The surface this nanobody covers is mostly helical, with an acidic patch, a cluster of nonpolar side chains and a short loop lying close together. It belongs to a group III truncated hemoglobin from Chitiniphilus. Every structure here is computed rather than measured, and each change in binding reflects how a predictive model rates that mutant's interface.

Target sequence: MSSLAYAIGIDRIMAVIDDFIDVASQHPVMIALISRAPAATPWRQRLLAFWYAALDGESYRLAARNDEASLFNLVGSSEWRTLDEVLRGAIERNLPPYLARQWDRRLDSIGESIPG

Starting nanobody: QVQLVESGGGPVEAGGSLRLSCAASGRTDGIRRMAWFRQAPGKEREFLSVLNLRFSVTSIADSVKGRFTMSRDPAKITVYLQMNGLKPEDTAVYYCAAVKIVENFLLELPEEYDDWGQGTQVTVSS

Numbering is sequential along each chain, with no antibody scheme applied. At the start, the binder's CDR1 and CDR2 loops face the helix carrying target Asp19, Asp22 and Gln26. Its CDR3 lies across target Ile21, Ile34 and the stretch from Ala39 to Gln45. Each mutant is built from and compared with the best design so far, called the reference.

What happens when Val102Trp puts a large aromatic ring into CDR3?

Result: The modelled interaction gets much weaker. The binder's valine only grazes target Ile21 and Arg44, and with tryptophan the complex has no dependable predicted arrangement. A lightly touching residue need not have room to grow, and the ring may crowd the interface or distort the loop.

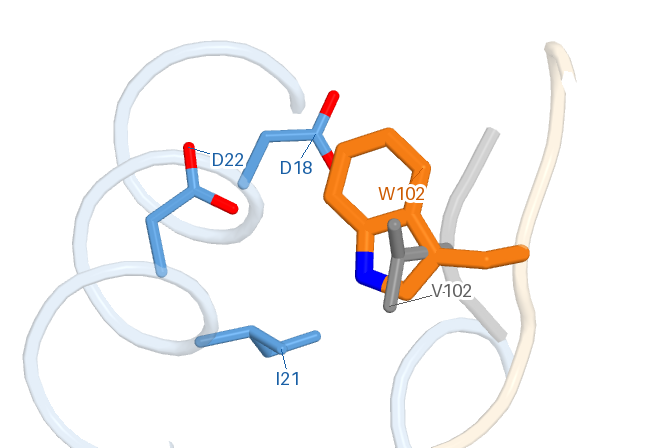
Val102Trp is shown with the old side chain in gray, the new one in orange, and target Asp18, Ile21 and Asp22 in blue. Throughout, dashed lines are the polar contacts of just the one model drawn; the text goes by what most predictions agree on, which may be fewer bonds.

How does CDR3 respond to Ile101Arg together with Asn104Ser?

Result: This mutant underperforms badly in silico. In the reference, binder Ile101 rests against target Arg44, and Asn104 hydrogen-bonds to the backbone of target Ala39 and Thr41. The mutant cannot be placed reliably. Arginine could repel Arg44, and serine may be too short to reach the loop, but the two effects cannot be separated.

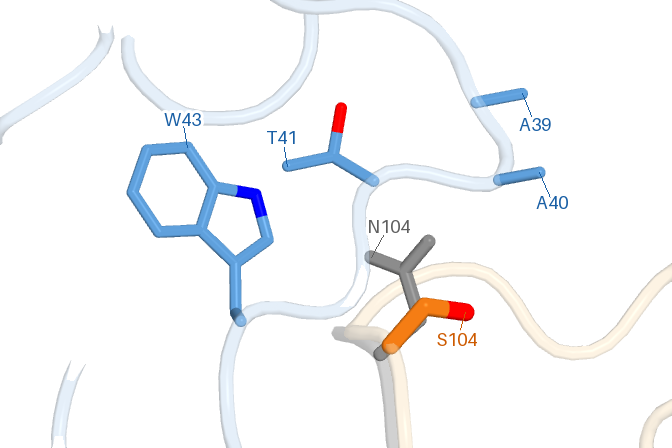
Asn104Ser appears beside target Ala39, Ala40, Thr41 and Trp43.

What does a hydroxyl in CDR2, from Val57Thr, do?

Result: The modelled interaction gets stronger. The binder's valine lies against target Gln26, and threonine, nearly the same shape, keeps that contact while adding a hydrogen bond to it. A small polar group plausibly suits this amide neighbor better than a methyl does. The mutant becomes the reference.

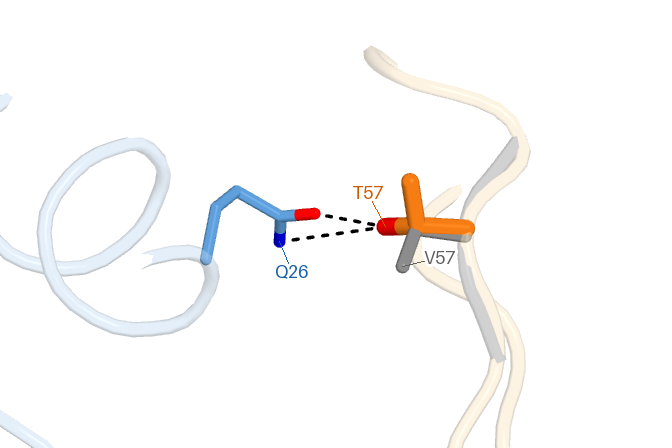
Val57Thr is drawn next to target Gln26.

Suppose Arg33Asp in CDR1 is combined with Leu106Asn in CDR3?

Result: In silico, the pair falls far behind the reference. Binder Arg33 forms a salt bridge with target Asp22 and a hydrogen bond with Ser25, while Leu106 now leans on target Ile31. No trustworthy complex emerges for the mutant. One swap brings acid toward acid and the other makes a nonpolar contact polar, so either could be responsible.

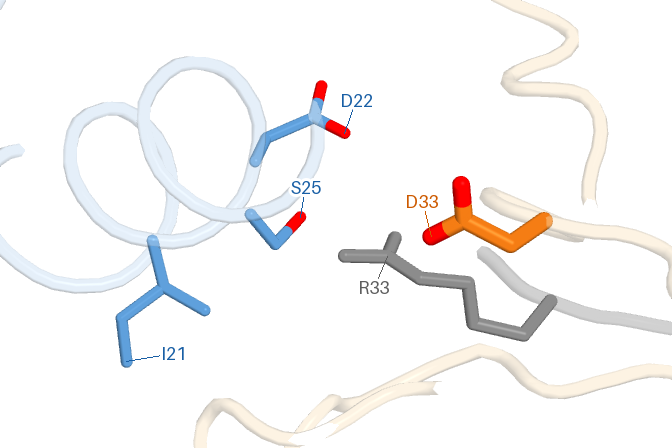
Arg33Asp is shown with target Ile21, Asp22 and Ser25.

And if Glu103Lys reverses a charge in CDR3?

Result: The modelled interaction is essentially unchanged, and the reference stays. Lysine gives up the glutamate's packing against target Pro42, Arg44 and Gln45 and its hydrogen bond to the Gln45 backbone. Binder Leu106 also leaves target Ile31. Yet main-chain hydrogen bonds from position 103 to target Trp43 and Arg44 survive, suggesting that the backbone matters more here than the side chain.

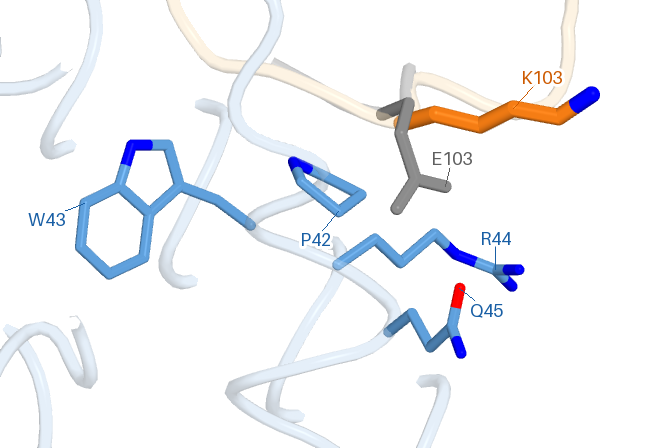
Glu103Lys lies along target Pro42, Trp43, Arg44 and Gln45.

What comes of two new acids, Arg54Glu in CDR2 and Val102Asp in CDR3?

Result: The mutant underperforms by a wide margin in silico. Binder Arg54 makes salt bridges to target Asp19 and Asp22, despite having target Arg93 nearby, and Val102 brushes target Ile21 and Arg44. The mutant's position is uncertain. Both swaps add negative charge near an acidic helix, so repulsion is a reasonable guess, though neither is tested alone.

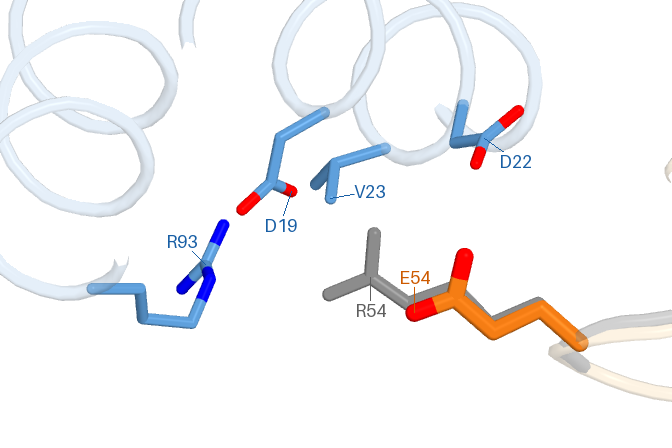
Arg54Glu, laid onto the reference pose, is shown with target Asp19, Asp22, Val23 and Arg93.

How does Thr57Ile in CDR2 fare alongside Phe105Tyr in CDR3?

Result: The modelled interaction gets far weaker. Binder Phe105 nestles among target Phe20, Ile21, Ala24, Ser25, Ile34 and Trp43, a largely nonpolar pocket where a hydroxyl may find neither space nor a partner. Isoleucine, meanwhile, cannot make the hydrogen bond from Thr57 to target Gln26. With no reliable structure for the mutant, blaming the tyrosine remains conjecture.

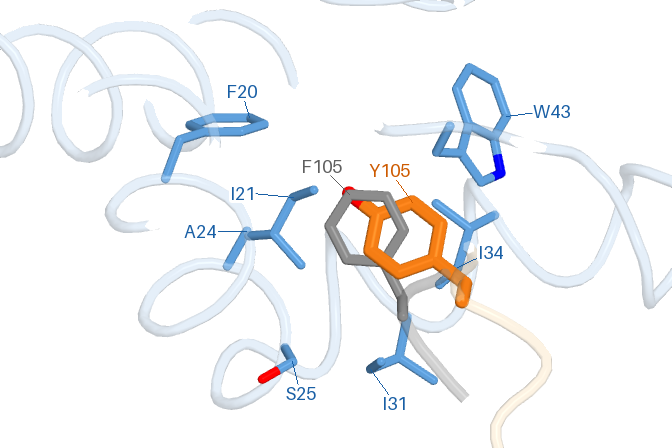
Phe105Tyr, overlaid on the reference pose, sits among target Phe20, Ile21, Ala24, Ile34 and Trp43.

What about Val102Glu with Leu109Met, both in CDR3?

Result: This mutant underperforms in silico. The glutamate presses on target Ile21, which valine only skims, but brings its charge close to target Asp22. Methionine loses the leucine's contact with target Ala40. Elsewhere, binder Asn52 gains a hydrogen bond to Asp22, while Arg54 loses packing there and Glu103 loses its hold on target Pro42 and Gln45. Repulsion and lost packing may both contribute.

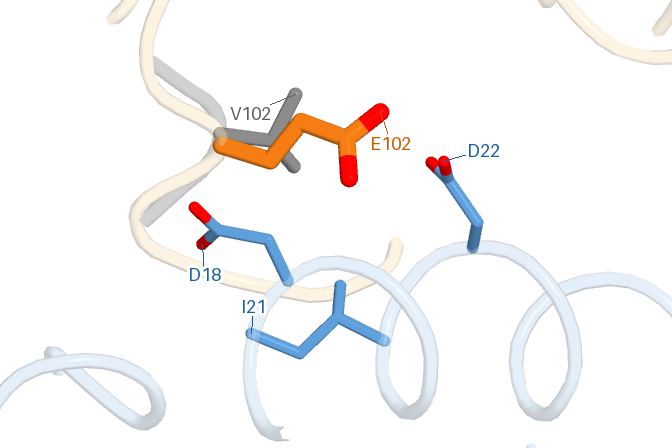
Val102Glu is drawn near target Asp18, Ile21 and Asp22.

Where do Arg54Asn in CDR2 and Leu106Glu in CDR3 lead?

Result: The modelled interaction weakens sharply. Neutral asparagine cannot reproduce the salt bridges from binder Arg54 to target Asp19 and Asp22, and glutamate puts a charge where leucine meets target Ile31. Both seem poor chemical matches, but the prediction settles on no clear complex and singles out neither.

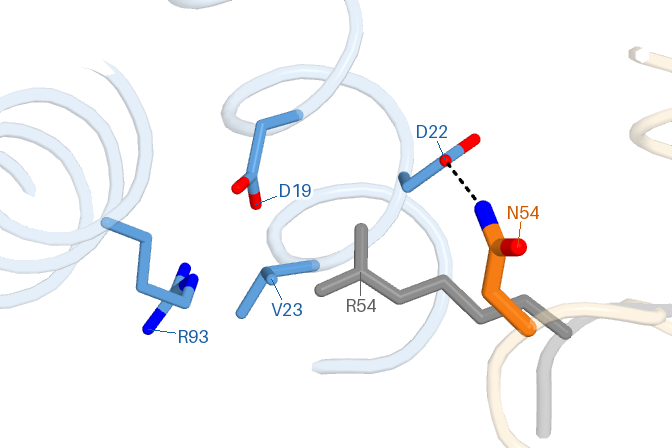
Arg54Asn appears with target Asp19, Asp22, Val23 and Arg93.

What follows from Val102Pro and Glu112Asp in CDR3?

Result: The mutant outperforms the reference in silico and replaces it. Proline touches target Ile21 and Arg44 as lightly as valine does, and neither acid at binder position 112 makes a lasting contact. The changes lie elsewhere: binder Glu103 gains a salt bridge to target Arg44, and Phe105 reaches target Leu47. Thr57 loses its hydrogen bond to target Gln26, and Glu103 lets go of target Pro42 and Gln45. Proline restricts the backbone and may reshape the loop, but the credit belongs to the pair.

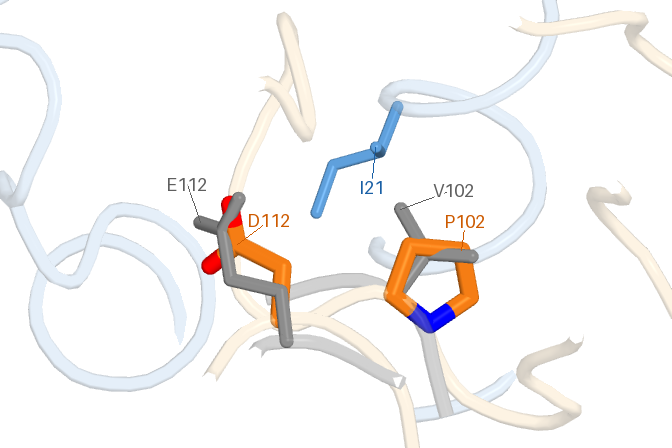
Val102Pro and Glu112Asp are shown with target Ile21.

What is the effect of Asn104Leu, a CDR3 swap of similar size?

Result: A much weaker modelled interaction. In this reference, binder Asn104 only brushes target Ile21, Ala39, Thr41 and Trp43, yet the leucine mutant has no convincing placement. Those faint contacts hardly explain the loss. Perhaps the amide, which bonds to the target loop's backbone in the starting design, suits this spot in a way a hydrocarbon cannot.

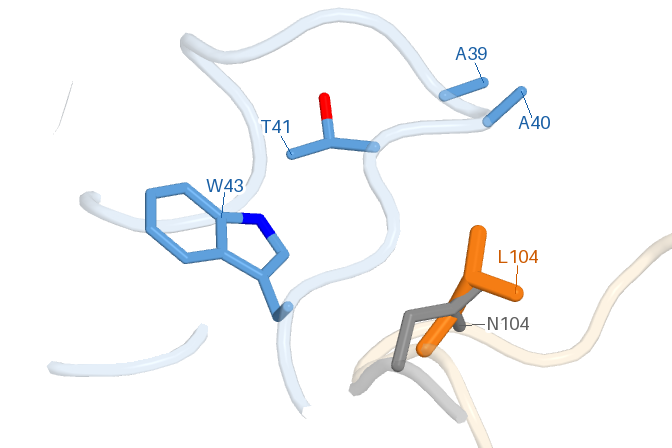
Asn104Leu is set against target Ala39, Ala40, Thr41 and Trp43.

How does Arg33Tyr, on its own in CDR1, compare?

Result: It underperforms heavily in silico. Tyrosine hydrogen-bonds to target Asp22 and Ser25, the arginine's partners, but the salt bridge is gone, as is the bond from binder Asn52 to the Asp22 backbone. Binder Thr57 regains its contacts with target Gln26, and Leu106 with target Ile31, without making up the difference. Neutral hydrogen bonds appear to be no substitute for the charged pair.

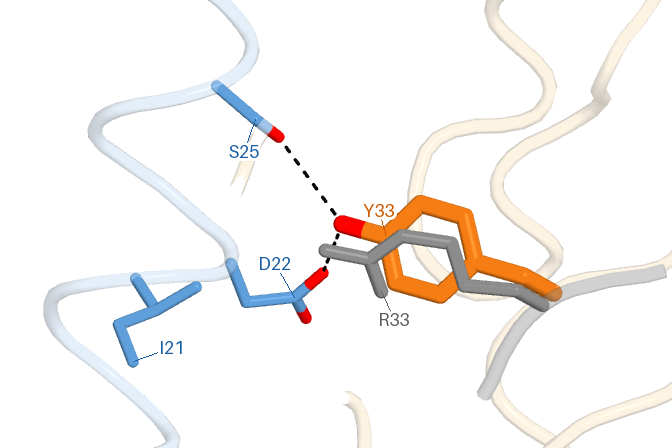
Arg33Tyr is displayed beside target Ile21, Asp22 and Ser25.

And Arg33Lys, which keeps the positive charge?

Result: Here too the modelled interaction gets much weaker. Lysine merely grazes target Asp22 and Ser25, making neither of the arginine's bonds. Binder Asn52 trades its bond to the Asp22 backbone for one to the side chain, and Arg54 stops packing against that residue. Charge alone seems insufficient, and the reach and flat, branched tip of arginine probably matter too.

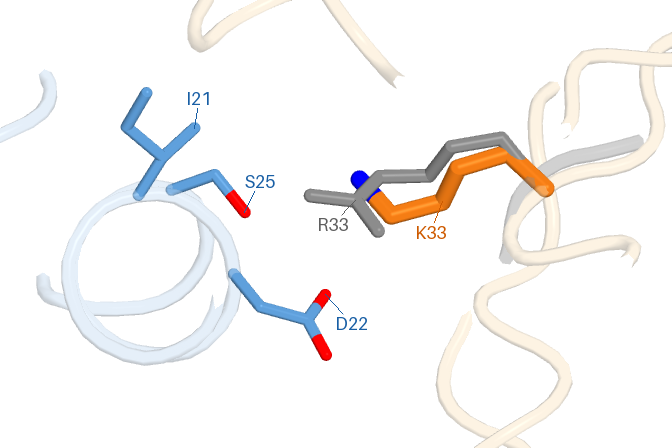
Arg33Lys is pictured with target Ile21, Asp22 and Ser25.

What does the single swap Arg54Tyr do in CDR2?

Result: The mutant lands far below the reference in silico, with no dependable bound arrangement. Tyrosine removes the like-charge pairing with target Arg93, but also the salt bridges to target Asp19 and Asp22. Since every mutant lacking binder Arg54 fares badly, those bridges probably outweigh the repulsion.

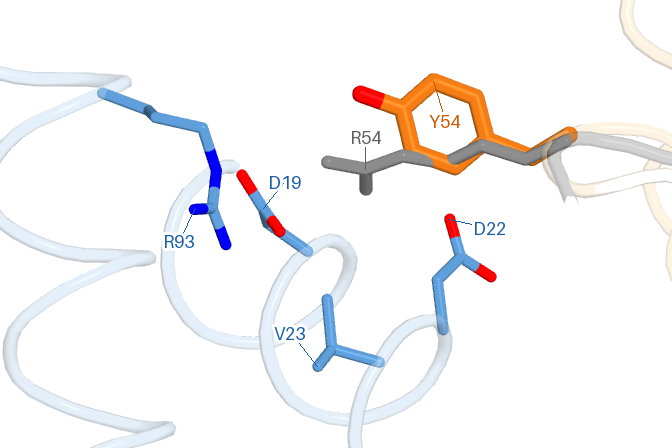
Arg54Tyr is shown near target Asp19, Asp22, Val23 and Arg93.

What if Leu106Ile shifts a side-chain branch in CDR3?

Result: The modelled interaction gets stronger, and this mutant becomes the reference. Leucine sits against target Ile34, whereas isoleucine only skims target Ile31, Ile34 and Ser35. Binder Glu103 loses its main-chain bond to target Trp43 and its packing on Arg44, and Leu109 leaves target Ala40. The contacts do not explain the gain, though branching nearer the backbone might favor a useful loop shape.

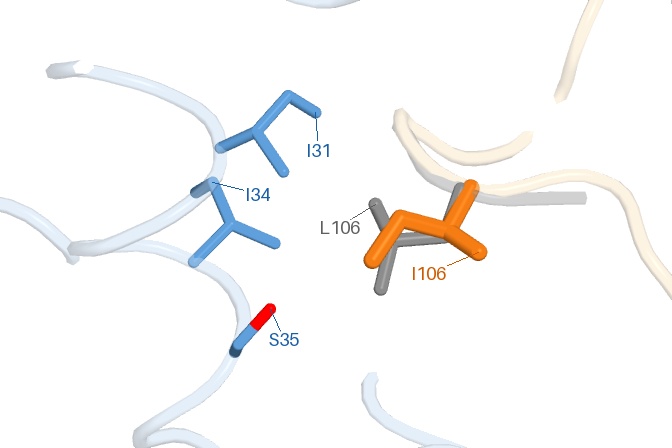
Leu106Ile is drawn with target Ile31, Ile34 and Ser35.

How do the neighboring CDR1 swaps Arg32Leu and Arg33Tyr behave together?

Result: They underperform severely in silico, and the complex is left unresolved. In the reference, binder Arg32 forms salt bridges with target Asp18 and Asp22, while Arg33 holds target Asp22 and Ser25. Both charges disappear. Arg33Tyr is already very costly alone, so this says little about Arg32 itself.

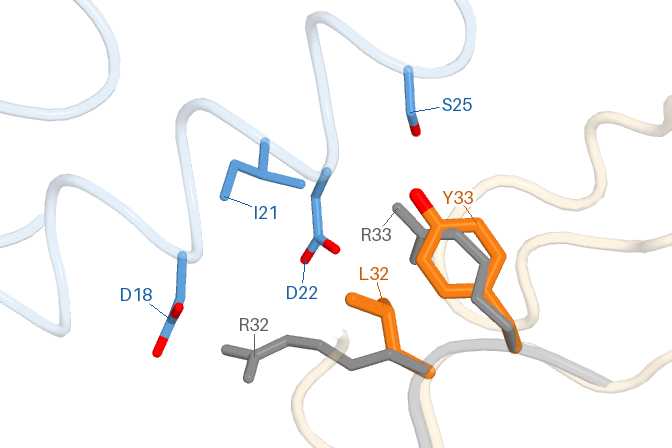
Arg32Leu and Arg33Tyr, placed on the reference pose, are shown with target Asp18, Ile21, Asp22 and Ser25.

What happens when Arg32Ile in CDR1 accompanies Ile101Arg in CDR3?

Result: The modelled interaction gets far weaker. The binder keeps its net charge, but removes an arginine from target Asp18 and Asp22 and adds one where Ile101 meets target Arg44. No credible placement is found. Where a charge sits probably matters more than the total, although neither swap is isolated.

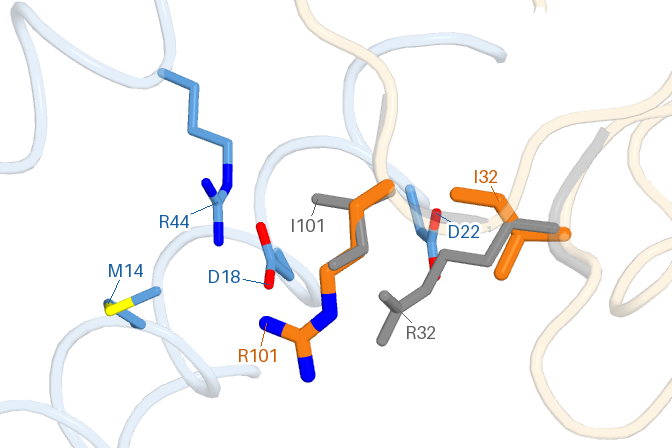
Arg32Ile and Ile101Arg, superposed on the reference pose, appear with target Met14, Asp18, Asp22 and Arg44.

What do Arg33Thr in CDR1 and Asn52Tyr in CDR2 produce?

Result: In silico, the mutant underperforms greatly and has no well-defined complex. Threonine is short and uncharged, unlike the arginine that engages target Asp22 and Ser25. Tyrosine replaces an amide bonded to the Asp22 backbone with a bulky ring. Losing binder Arg33 could suffice, so the role of Asn52 stays open.

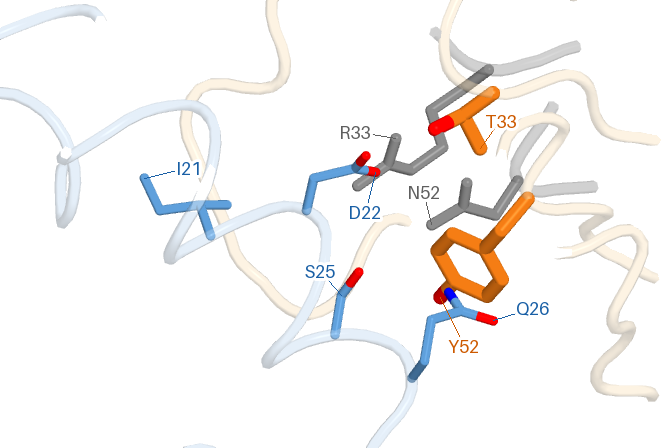
Arg33Thr and Asn52Tyr are shown with target Ile21, Asp22, Ser25 and Gln26.

The best design overall carries Val57Thr, Val102Pro, Leu106Ile and Glu112Asp. Its modelled interaction is much stronger than the starting nanobody's, and its interface is predicted with confidence.

Final nanobody: QVQLVESGGGPVEAGGSLRLSCAASGRTDGIRRMAWFRQAPGKEREFLSVLNLRFSTTSIADSVKGRFTMSRDPAKITVYLQMNGLKPEDTAVYYCAAVKIPENFILELPEDYDDWGQGTQVTVSS

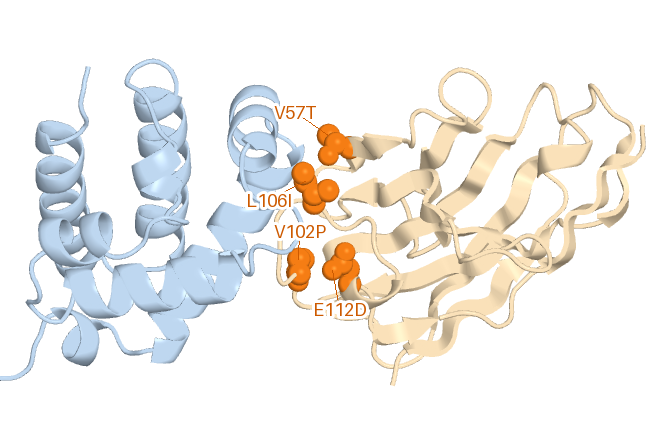
The final complex has the target in pale blue, the binder in pale orange, and side chains that differ from the start as orange spheres.

So what does this target want from a binder? The predictions favor arginines at binder positions 32, 33 and 54, converging on target Asp22 and extending to Asp18 and Asp19. The evidence is firmest at 33 and 54, and at 33 even lysine falls short. Around them, binder Asn52 bonds to the Asp22 backbone, and Phe55, never varied, covers target Asp22, Val23 and Gln26. Threonine is favored over valine at 57, although its hydrogen bond does not persist.

In CDR3, the favored design seats Phe105 in the nonpolar pocket of target Phe20, Ile21, Ala24, Ile34, Trp43 and Leu47. Binder Ile101 lies against target Arg44, and Asn104 offers an amide to the backbone of target Thr41. Position 103 bonds to Arg44 through its main chain and, as glutamate, through a salt bridge, though lysine is tolerated in an earlier reference. A compact, uncharged residue at 102 and isoleucine at 106 complete the loop.

The predictions argue against removing the arginines, adding a bulky ring at 102 or putting leucine at 104. Less certainly, because these swaps come only in pairs, they discourage acids near target Asp22, arginine at 101, tyrosine at 105 and polar side chains at 106.